# Reshaping a nanobody against an AlpA family regulator

A loop proline, surrounded by aromatic side chains of the starting nanobody, marks the site on this target, an AlpA family transcriptional regulator from Comamonadaceae. All structures and binding effects here are inferred by computation, not observed.

Target sequence: MQLHPTARQFDALPDEGLIRLAQLVASPKNPAAPVPISASSLWRMVKAGTFPAPLKLGAKTTCWRVADVRRWLAQQEVA

Starting nanobody: QVQLQESGGGLVQAGGSLRLSCAASGSDGRIFYMGWYRQAPGKEREQVAGIFKSGNTNYADSVKGRFTISRDNDTVYLQMNSLKPEDTAVYYCAAAQRLRDSPGQYTLYWGQGTQVTVSS

In silico complex, binder last:
């Protein structure tokens, strides 16, 4: 029920790939996104340095490297 | 199947404090994130605070400096200080359990909710 086909797309992405905010955080349209926090909480963590900073591609495109997100996720599972 | 048991809600005067607790059972150690959400009548459920297994925390702007989340294994706590009438809501515990075969996926489990009412 909480598992979605779009969530499997993150697992299939190459480490060299890029991911945008809408694919990264949970929302009604993407409830099984890889990071289980809201967009506003994610931006607060970016500002605080506890989530990877995004890349800017041109003036209007903000994204993250999949490898950076995967490394960060792995770090969150270790106490 | 993860089950969440919440406790600690109630009625309190403005300026007072409450401590919520939530224990997860049926987990096999794959809960990487736990948090608290709340829903007031007529409003959407909103994230209040969360904590990763690593200890990293996040808070909604409306509660920072007043609420503190903490975690001991698969039990999460929310210390709520300086409560205001606008904090009145049903508070839900949530836990994200990592899927064994899909490291980018998780199942999100919810508690039944506990009422917090802050009177003027």

Numbering runs sequentially along each chain, without an antibody scheme. Changes always concern the binder, whose recognition loops are CDR1, CDR2 and CDR3. Each round modifies the incumbent, the best design so far.

At the outset, binder F32, Y33, F52, A96 and Y106 gather around that proline, target P36. Binder S54 and N56 hydrogen-bond to Q76 on a target helix, and binder R98 forms a salt bridge with target E77.

## Round 1: S54N+N58F+R98H+Y106V

What happens when two CDR2 side chains grow and two in CDR3 shrink?

Result: The variant scores far below the starting design. Binder H98, usually uncharged, offers target E77 a hydrogen bond in place of the salt bridge. V106 loses tyrosine's contacts with target A33 and P36. N54 moves its side-chain hydrogen bond from target Q76 to the Q75 backbone, and F58 trades target M45 for I37.

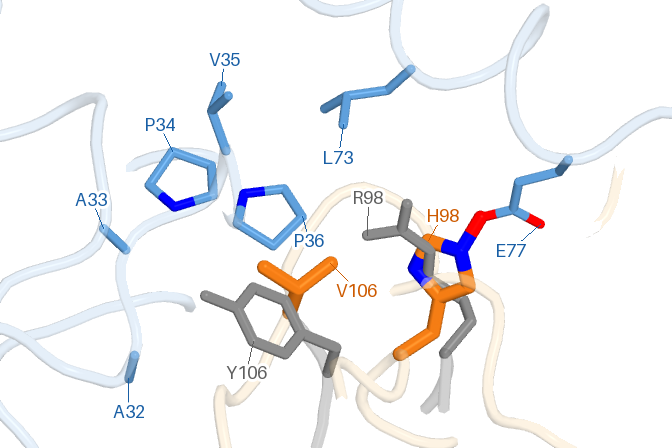
Y106V and R98H near target P34, P36 and E77, with old side chains gray, new ones orange and target residues blue. In every panel, a dashed line is a polar contact in that particular model; a bond that most other predictions lack is treated as absent in the text.

## Round 2: N58H+A96V+Y106I

How do a CDR2 histidine and two branched CDR3 side chains fare?

Result: The modelled interface improves, giving a new incumbent. Binder H58 keeps asparagine's packing, adds target I37 and hydrogen-bonds to target S41. V96 brings more nonpolar bulk to target P36, while I106 only grazes the loop that tyrosine lay against. Binder F32 now also reaches target L73 and Q76. Better hydrophobic fit may explain the gain.

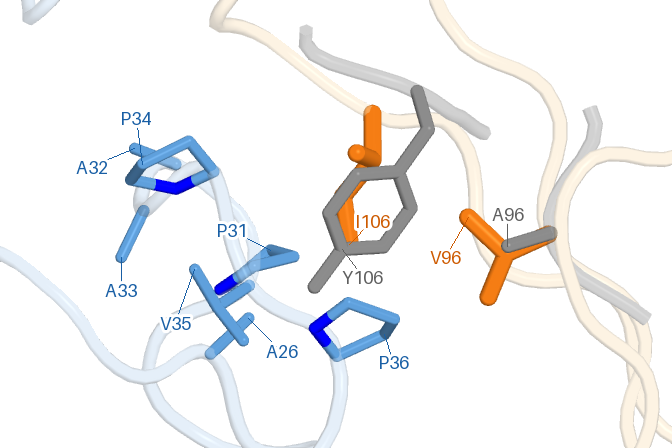
Y106I and A96V beside target P31, P34 and P36.

## Round 3: F32E+S54Q+S102D+Q105Y

What comes of acids in CDR1 and CDR3, with larger residues at 54 and 105?

Result: The design scores far below the incumbent and has no reliable pose. Glutamate is probably a poor substitute for binder F32 against nonpolar target P36 and L73. Binder positions 102 and 105 previously brushed target D11, which might repel the new aspartate.

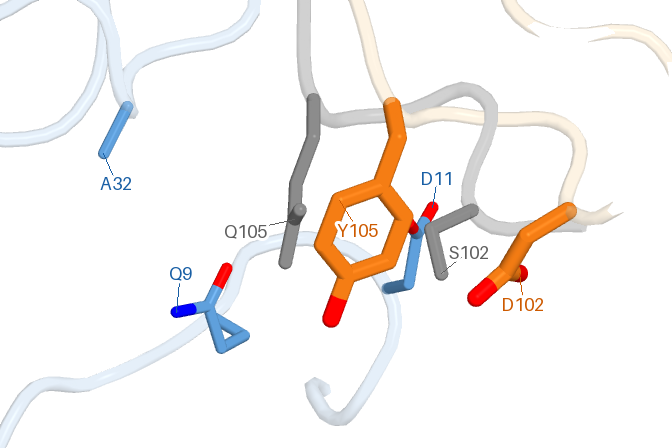
Q105Y and S102D near target Q9, D11 and A32, superimposed on the incumbent's pose.

## Round 4: K53I+S54E+V96N+Q105F

How does redistributing polar and nonpolar groups across CDR2 and CDR3 play out?

Result: The modelled interface deteriorates sharply, leaving the binder's placement uncertain. The changes remove binder K53 from beside target E77, the S54 hydroxyl from target Q76 and nonpolar V96 from target P36. Any of these could matter.

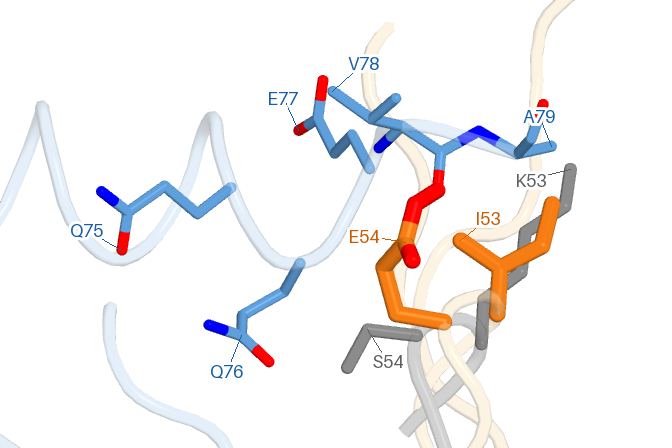
S54E and K53I beside target Q76, E77 and A79.

## Round 5: Y33W+K53L+N56L+Q105A

What follows from a larger CDR1 ring, two CDR2 leucines and a CDR3 alanine?

Result: The variant scores about level with the incumbent, which stays. Binder L56 exchanges a hydrogen bond to target Q76 for packing against target M45, T50 and W72. L53 adds target A79, while W33 keeps target P36 but loses I37. Gains and losses may cancel.

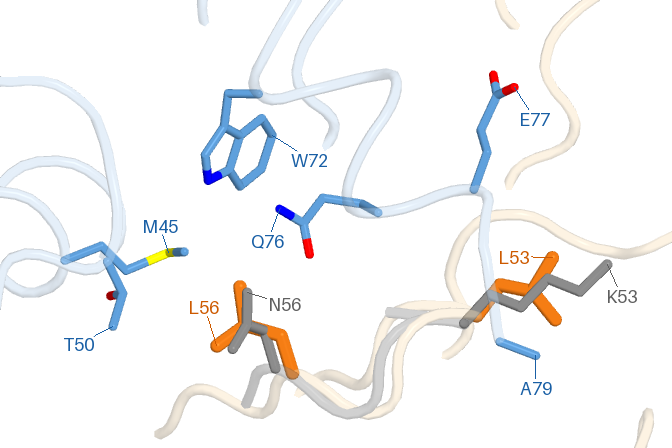
K53L and N56L among target M45, W72, E77 and A79.

## Round 6: F52V+K53R+N56D+I106V

What do two smaller hydrophobes, an arginine and an aspartate do?

Result: The modelled interaction gets much weaker, and no dependable pose emerges. Binder F52 in CDR2 spanned target P36, I37, W72 and Q76, a surface valine is probably too short to cover. D56 also puts charge near a largely nonpolar patch.

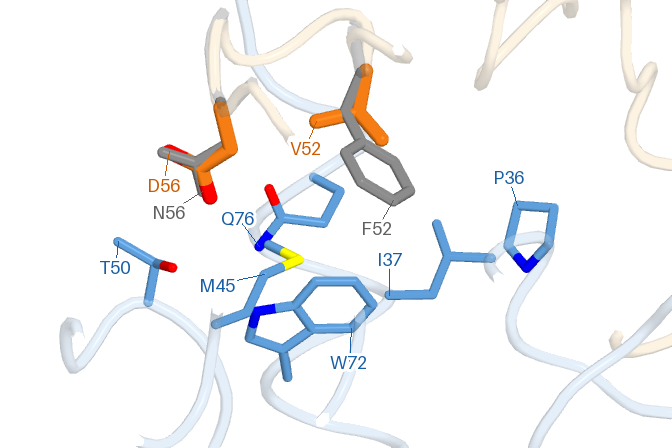
F52V and N56D near target P36, I37, W72 and Q76, superimposed on the incumbent's pose.

## Round 7: F32S+K53S+S102N

What is the effect of a small polar substitution in each recognition loop?

Result: This design falls far below the incumbent. Binder S32 retains target E77 but loses P36, L73 and Q76. A new hydrogen bond from binder S53 to the target V78 backbone apparently cannot compensate for the missing ring. Position 102 still only brushes target D11.

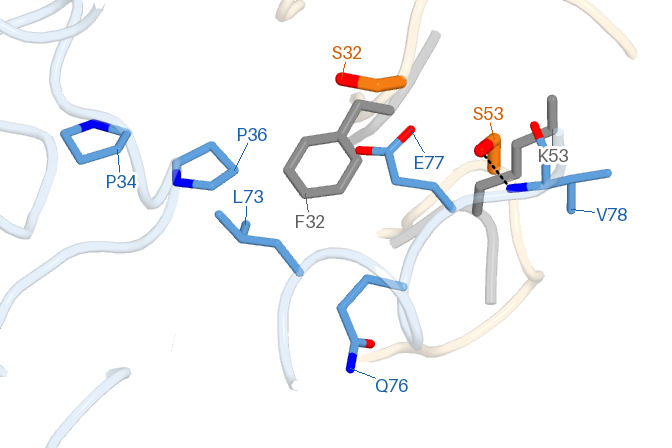
F32S and K53S near target P36, L73, E77 and V78.

## Round 8: F32Y+F52W+G104N

What if the CDR1 and CDR2 phenylalanines both grow and a CDR3 glycine gains a side chain?

Result: The modelled interface deteriorates badly, with no trustworthy pose. Both original rings rested on target P36 and Q76, where larger ones may not fit. Alternatively, asparagine may disturb the backbone through which binder G104 hydrogen-bonded to target D11.

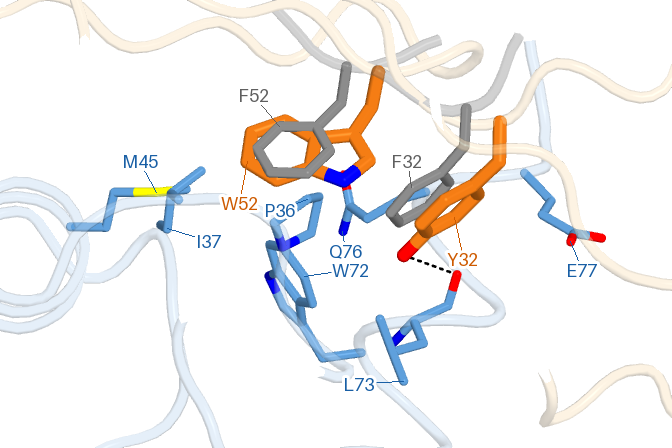
F52W and F32Y around target P36, W72 and Q76.

## Round 9: Y33W+K53R+P103S+Q105A

How do larger residues in CDR1 and CDR2 combine with serine and alanine in CDR3?

Result: The variant scores below the incumbent. Binder R53 adds a hydrogen bond to the target E77 backbone, W33 loses target I37, and the backbone bond to target D11 passes from binder G104 to A105. These modest shifts do not clearly explain the decline.

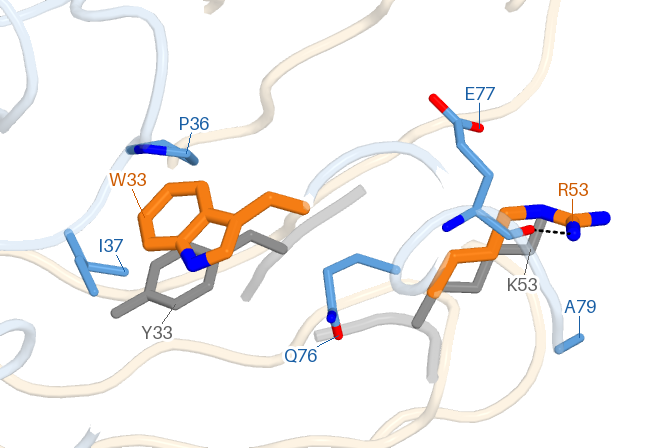
K53R and Y33W near target P36, I37 and E77.

## Round 10: R100S+P103S+T107Y

What happens when CDR3 receives two serines and a tyrosine?

Result: The modelled interaction becomes far weaker. Yet binder Y107 gains packing against target M1, and R100 had no steady contact to lose. Binder W110 leaves target P28, but that also happens in round 5 without a net cost. The contacts leave this outcome unexplained.

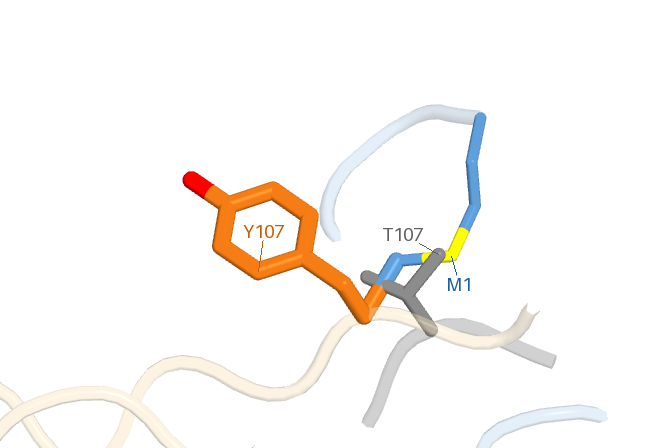
T107Y beside target M1.

## Round 11: Y33W+R100E+Q105E

How does a CDR1 tryptophan fare with two CDR3 glutamates?

Result: The modelled interface deteriorates. Binder W33 again loses target I37, E100 makes no steady contact, and E105 skims target A7, R8 and D11. A more negative CDR3 may be unwelcome near target D11 and E77.

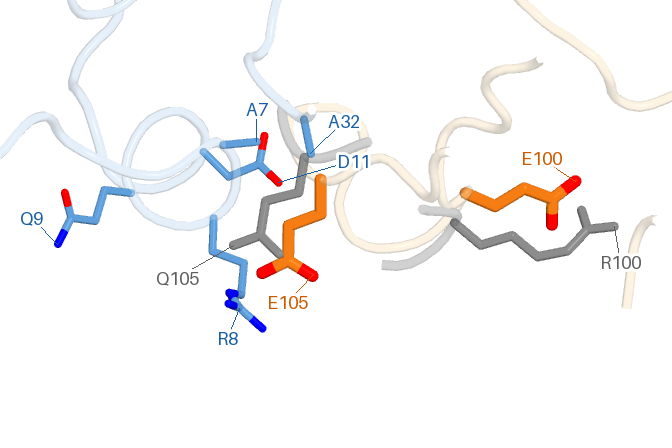
Q105E and R100E with target A7, R8 and D11.

## Round 12: Y33W+P103S+T107Y+L108G

What does that tryptophan do alongside serine, tyrosine and glycine in CDR3?

Result: The design scores above the incumbent and replaces it. The pose shifts. Binder G108, in place of a leucine that grazed target P28, forms a backbone-to-backbone hydrogen bond with target Q2, while Y107 packs against target M1 and L3. Binder framework residues Y37 and E44 gain target P31 and P28 respectively, though binder H58 loses target S41.

The other three changes have all appeared in lower-scoring designs. Glycine's flexibility may let CDR3 settle along the target's N-terminus, but no variant tests it alone.

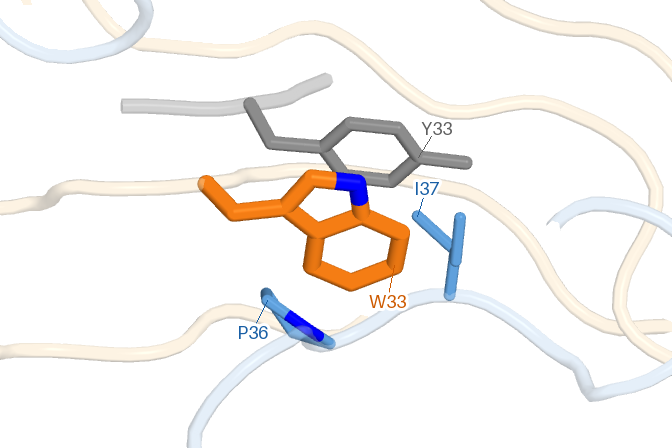
Y33W beside target P36 and I37.

## Round 13: W33V+V96S+R100H+S103R

What follows from shrinking positions 33 and 96 and moving a CDR3 arginine?

Result: The modelled interaction weakens greatly. In the incumbent's shifted pose, binder R100 forms a salt bridge with target E77, which H100 loses. S96 gives up target P31 and scarcely meets P36, although V33 still packs there. R103 merely grazes target D11. Lost charge pairing and thinner packing are plausible causes.

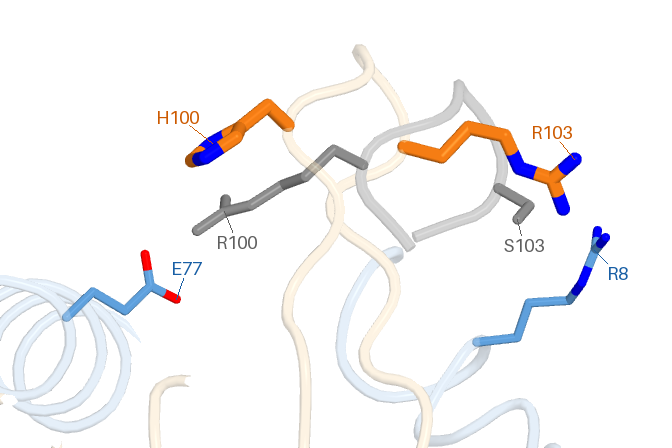
S103R and R100H with target R8 and E77.

## Round 14: R30G+K53R+N56L+Y107R

How do a CDR1 glycine, a CDR2 leucine and two new arginines fare?

Result: The modelled interface improves, and this variant becomes the incumbent. Binder R53 forms a salt bridge with target E77, which lysine only brushed. L56 trades the hydrogen bond to target Q76 for nonpolar contact with target M45 and W72. R107 preserves packing on target M1 and L3, and position 30 still has no steady contact. K53R and N56L are plausible contributors, though neither brought a gain in its earlier combinations.

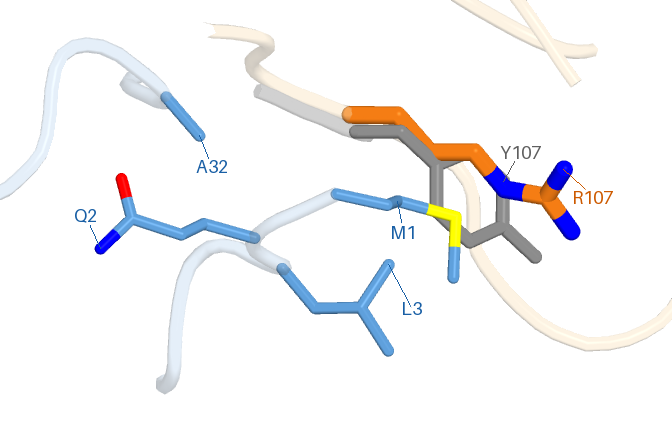
Y107R beside target M1, Q2 and L3.

## Round 15: A94I+R98A+G108I+Y109S

What comes of two isoleucines and two small residues in CDR3?

Result: The variant scores far below the incumbent. Binder A98 loses the salt bridge to target E77, I94 loses target P31 and S109 loses target M1. I108 packs against target P31 and A32 but gives up the backbone bond to Q2. Several anchors disappear together.

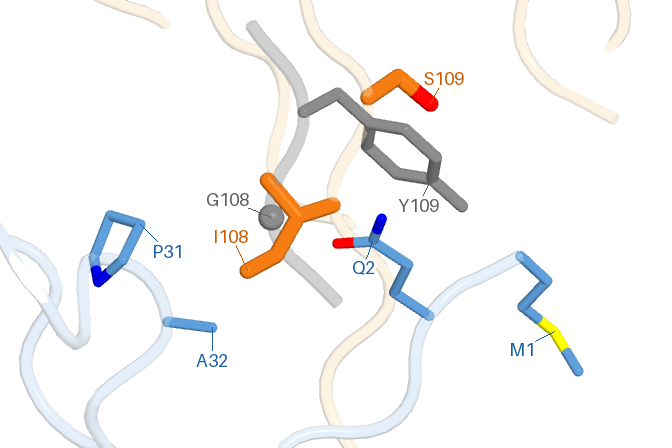
G108I and Y109S near target M1, Q2 and P31.

## Round 16: F32L+F52I+S103N

What if both phenylalanines become aliphatic and CDR3 gains an asparagine?

Result: The modelled interface deteriorates severely, and the pose is unreliable. Binder S103 only grazed target R8, so the lost rings are likelier causes. Hydrophobicity alone may not replace their flat faces against target P36 and the neighbouring helix.

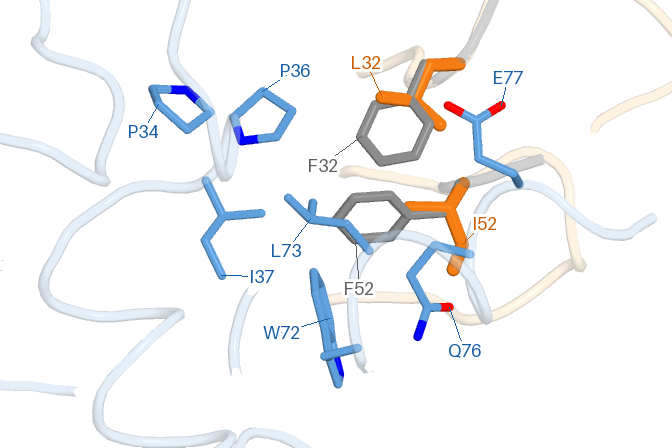
F32L and F52I near target P36, W72 and L73, superimposed on the incumbent's pose.

## Round 17: W33M+H58E+R98H+S102E

How do a CDR1 methionine, a CDR3 histidine and two glutamates perform?

Result: The modelled interaction gets much weaker. Binder E58 leaves target I37 for M45 and a salt bridge with target R44. However, H98 reduces the target E77 salt bridge to a hydrogen bond, and M33 loses target P36. The new charge pair apparently cannot offset these losses.

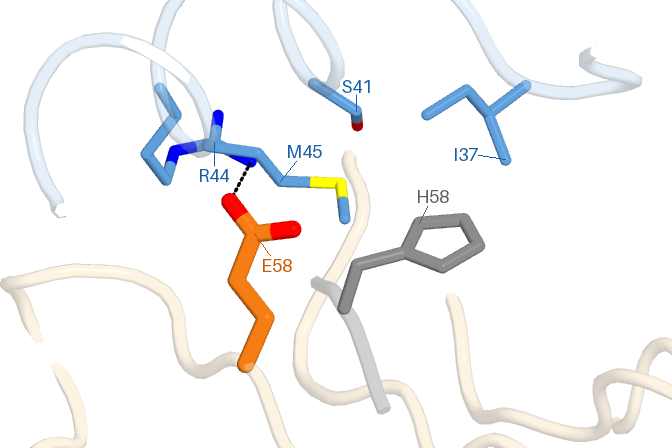
H58E among target I37, R44 and M45.

## What the predictions favor

The best design comes from round 14 and also carries the changes of rounds 2 and 12, with arginine now at 107. It scores far above the start, with a confidently predicted interface.

Final nanobody: QVQLQESGGGLVQAGGSLRLSCAASGSDGGIFWMGWYRQAPGKEREQVAGIFRSGLTHYADSVKGRFTISRDNDTVYLQMNSLKPEDTAVYYCAAVQRLRDSSGQIRGYWGQGTQVTVSS

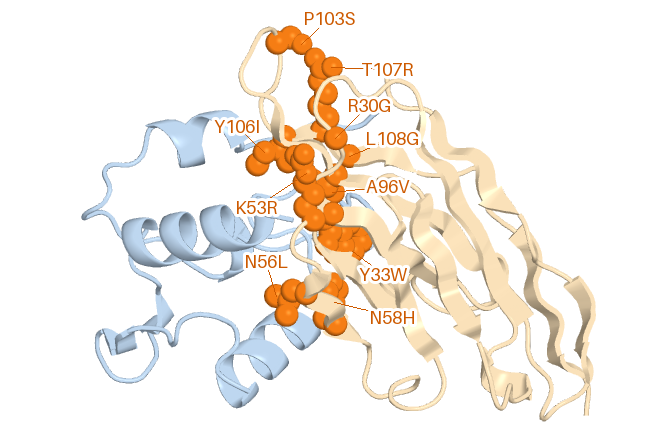
The final complex, with the target pale blue, the binder pale orange and side chains that differ from the start as orange spheres.

Changes always come in groups, so individual preferences are inferences. The predictions favor nonpolar cover for target P36 and its surroundings: binder F32 and F52, an aromatic at 33, valine at 96 and leucine at 56 against target M45 and W72. They favor small, polar S54 at target Q76, and binder arginines at 53, 98 and 100 around target E77. Binder H58 rests on target I37, and framework D61 pairs with target R44. At the target's N-terminus, the favored arrangement has binder G108 for backbone bonding, flanked by long or aromatic side chains.

The predictions argue against replacing either phenylalanine, enlarging S54, making position 96 polar, removing R98 or R100, or adding acids to CDR3. Every variant that does any of these scores below its incumbent.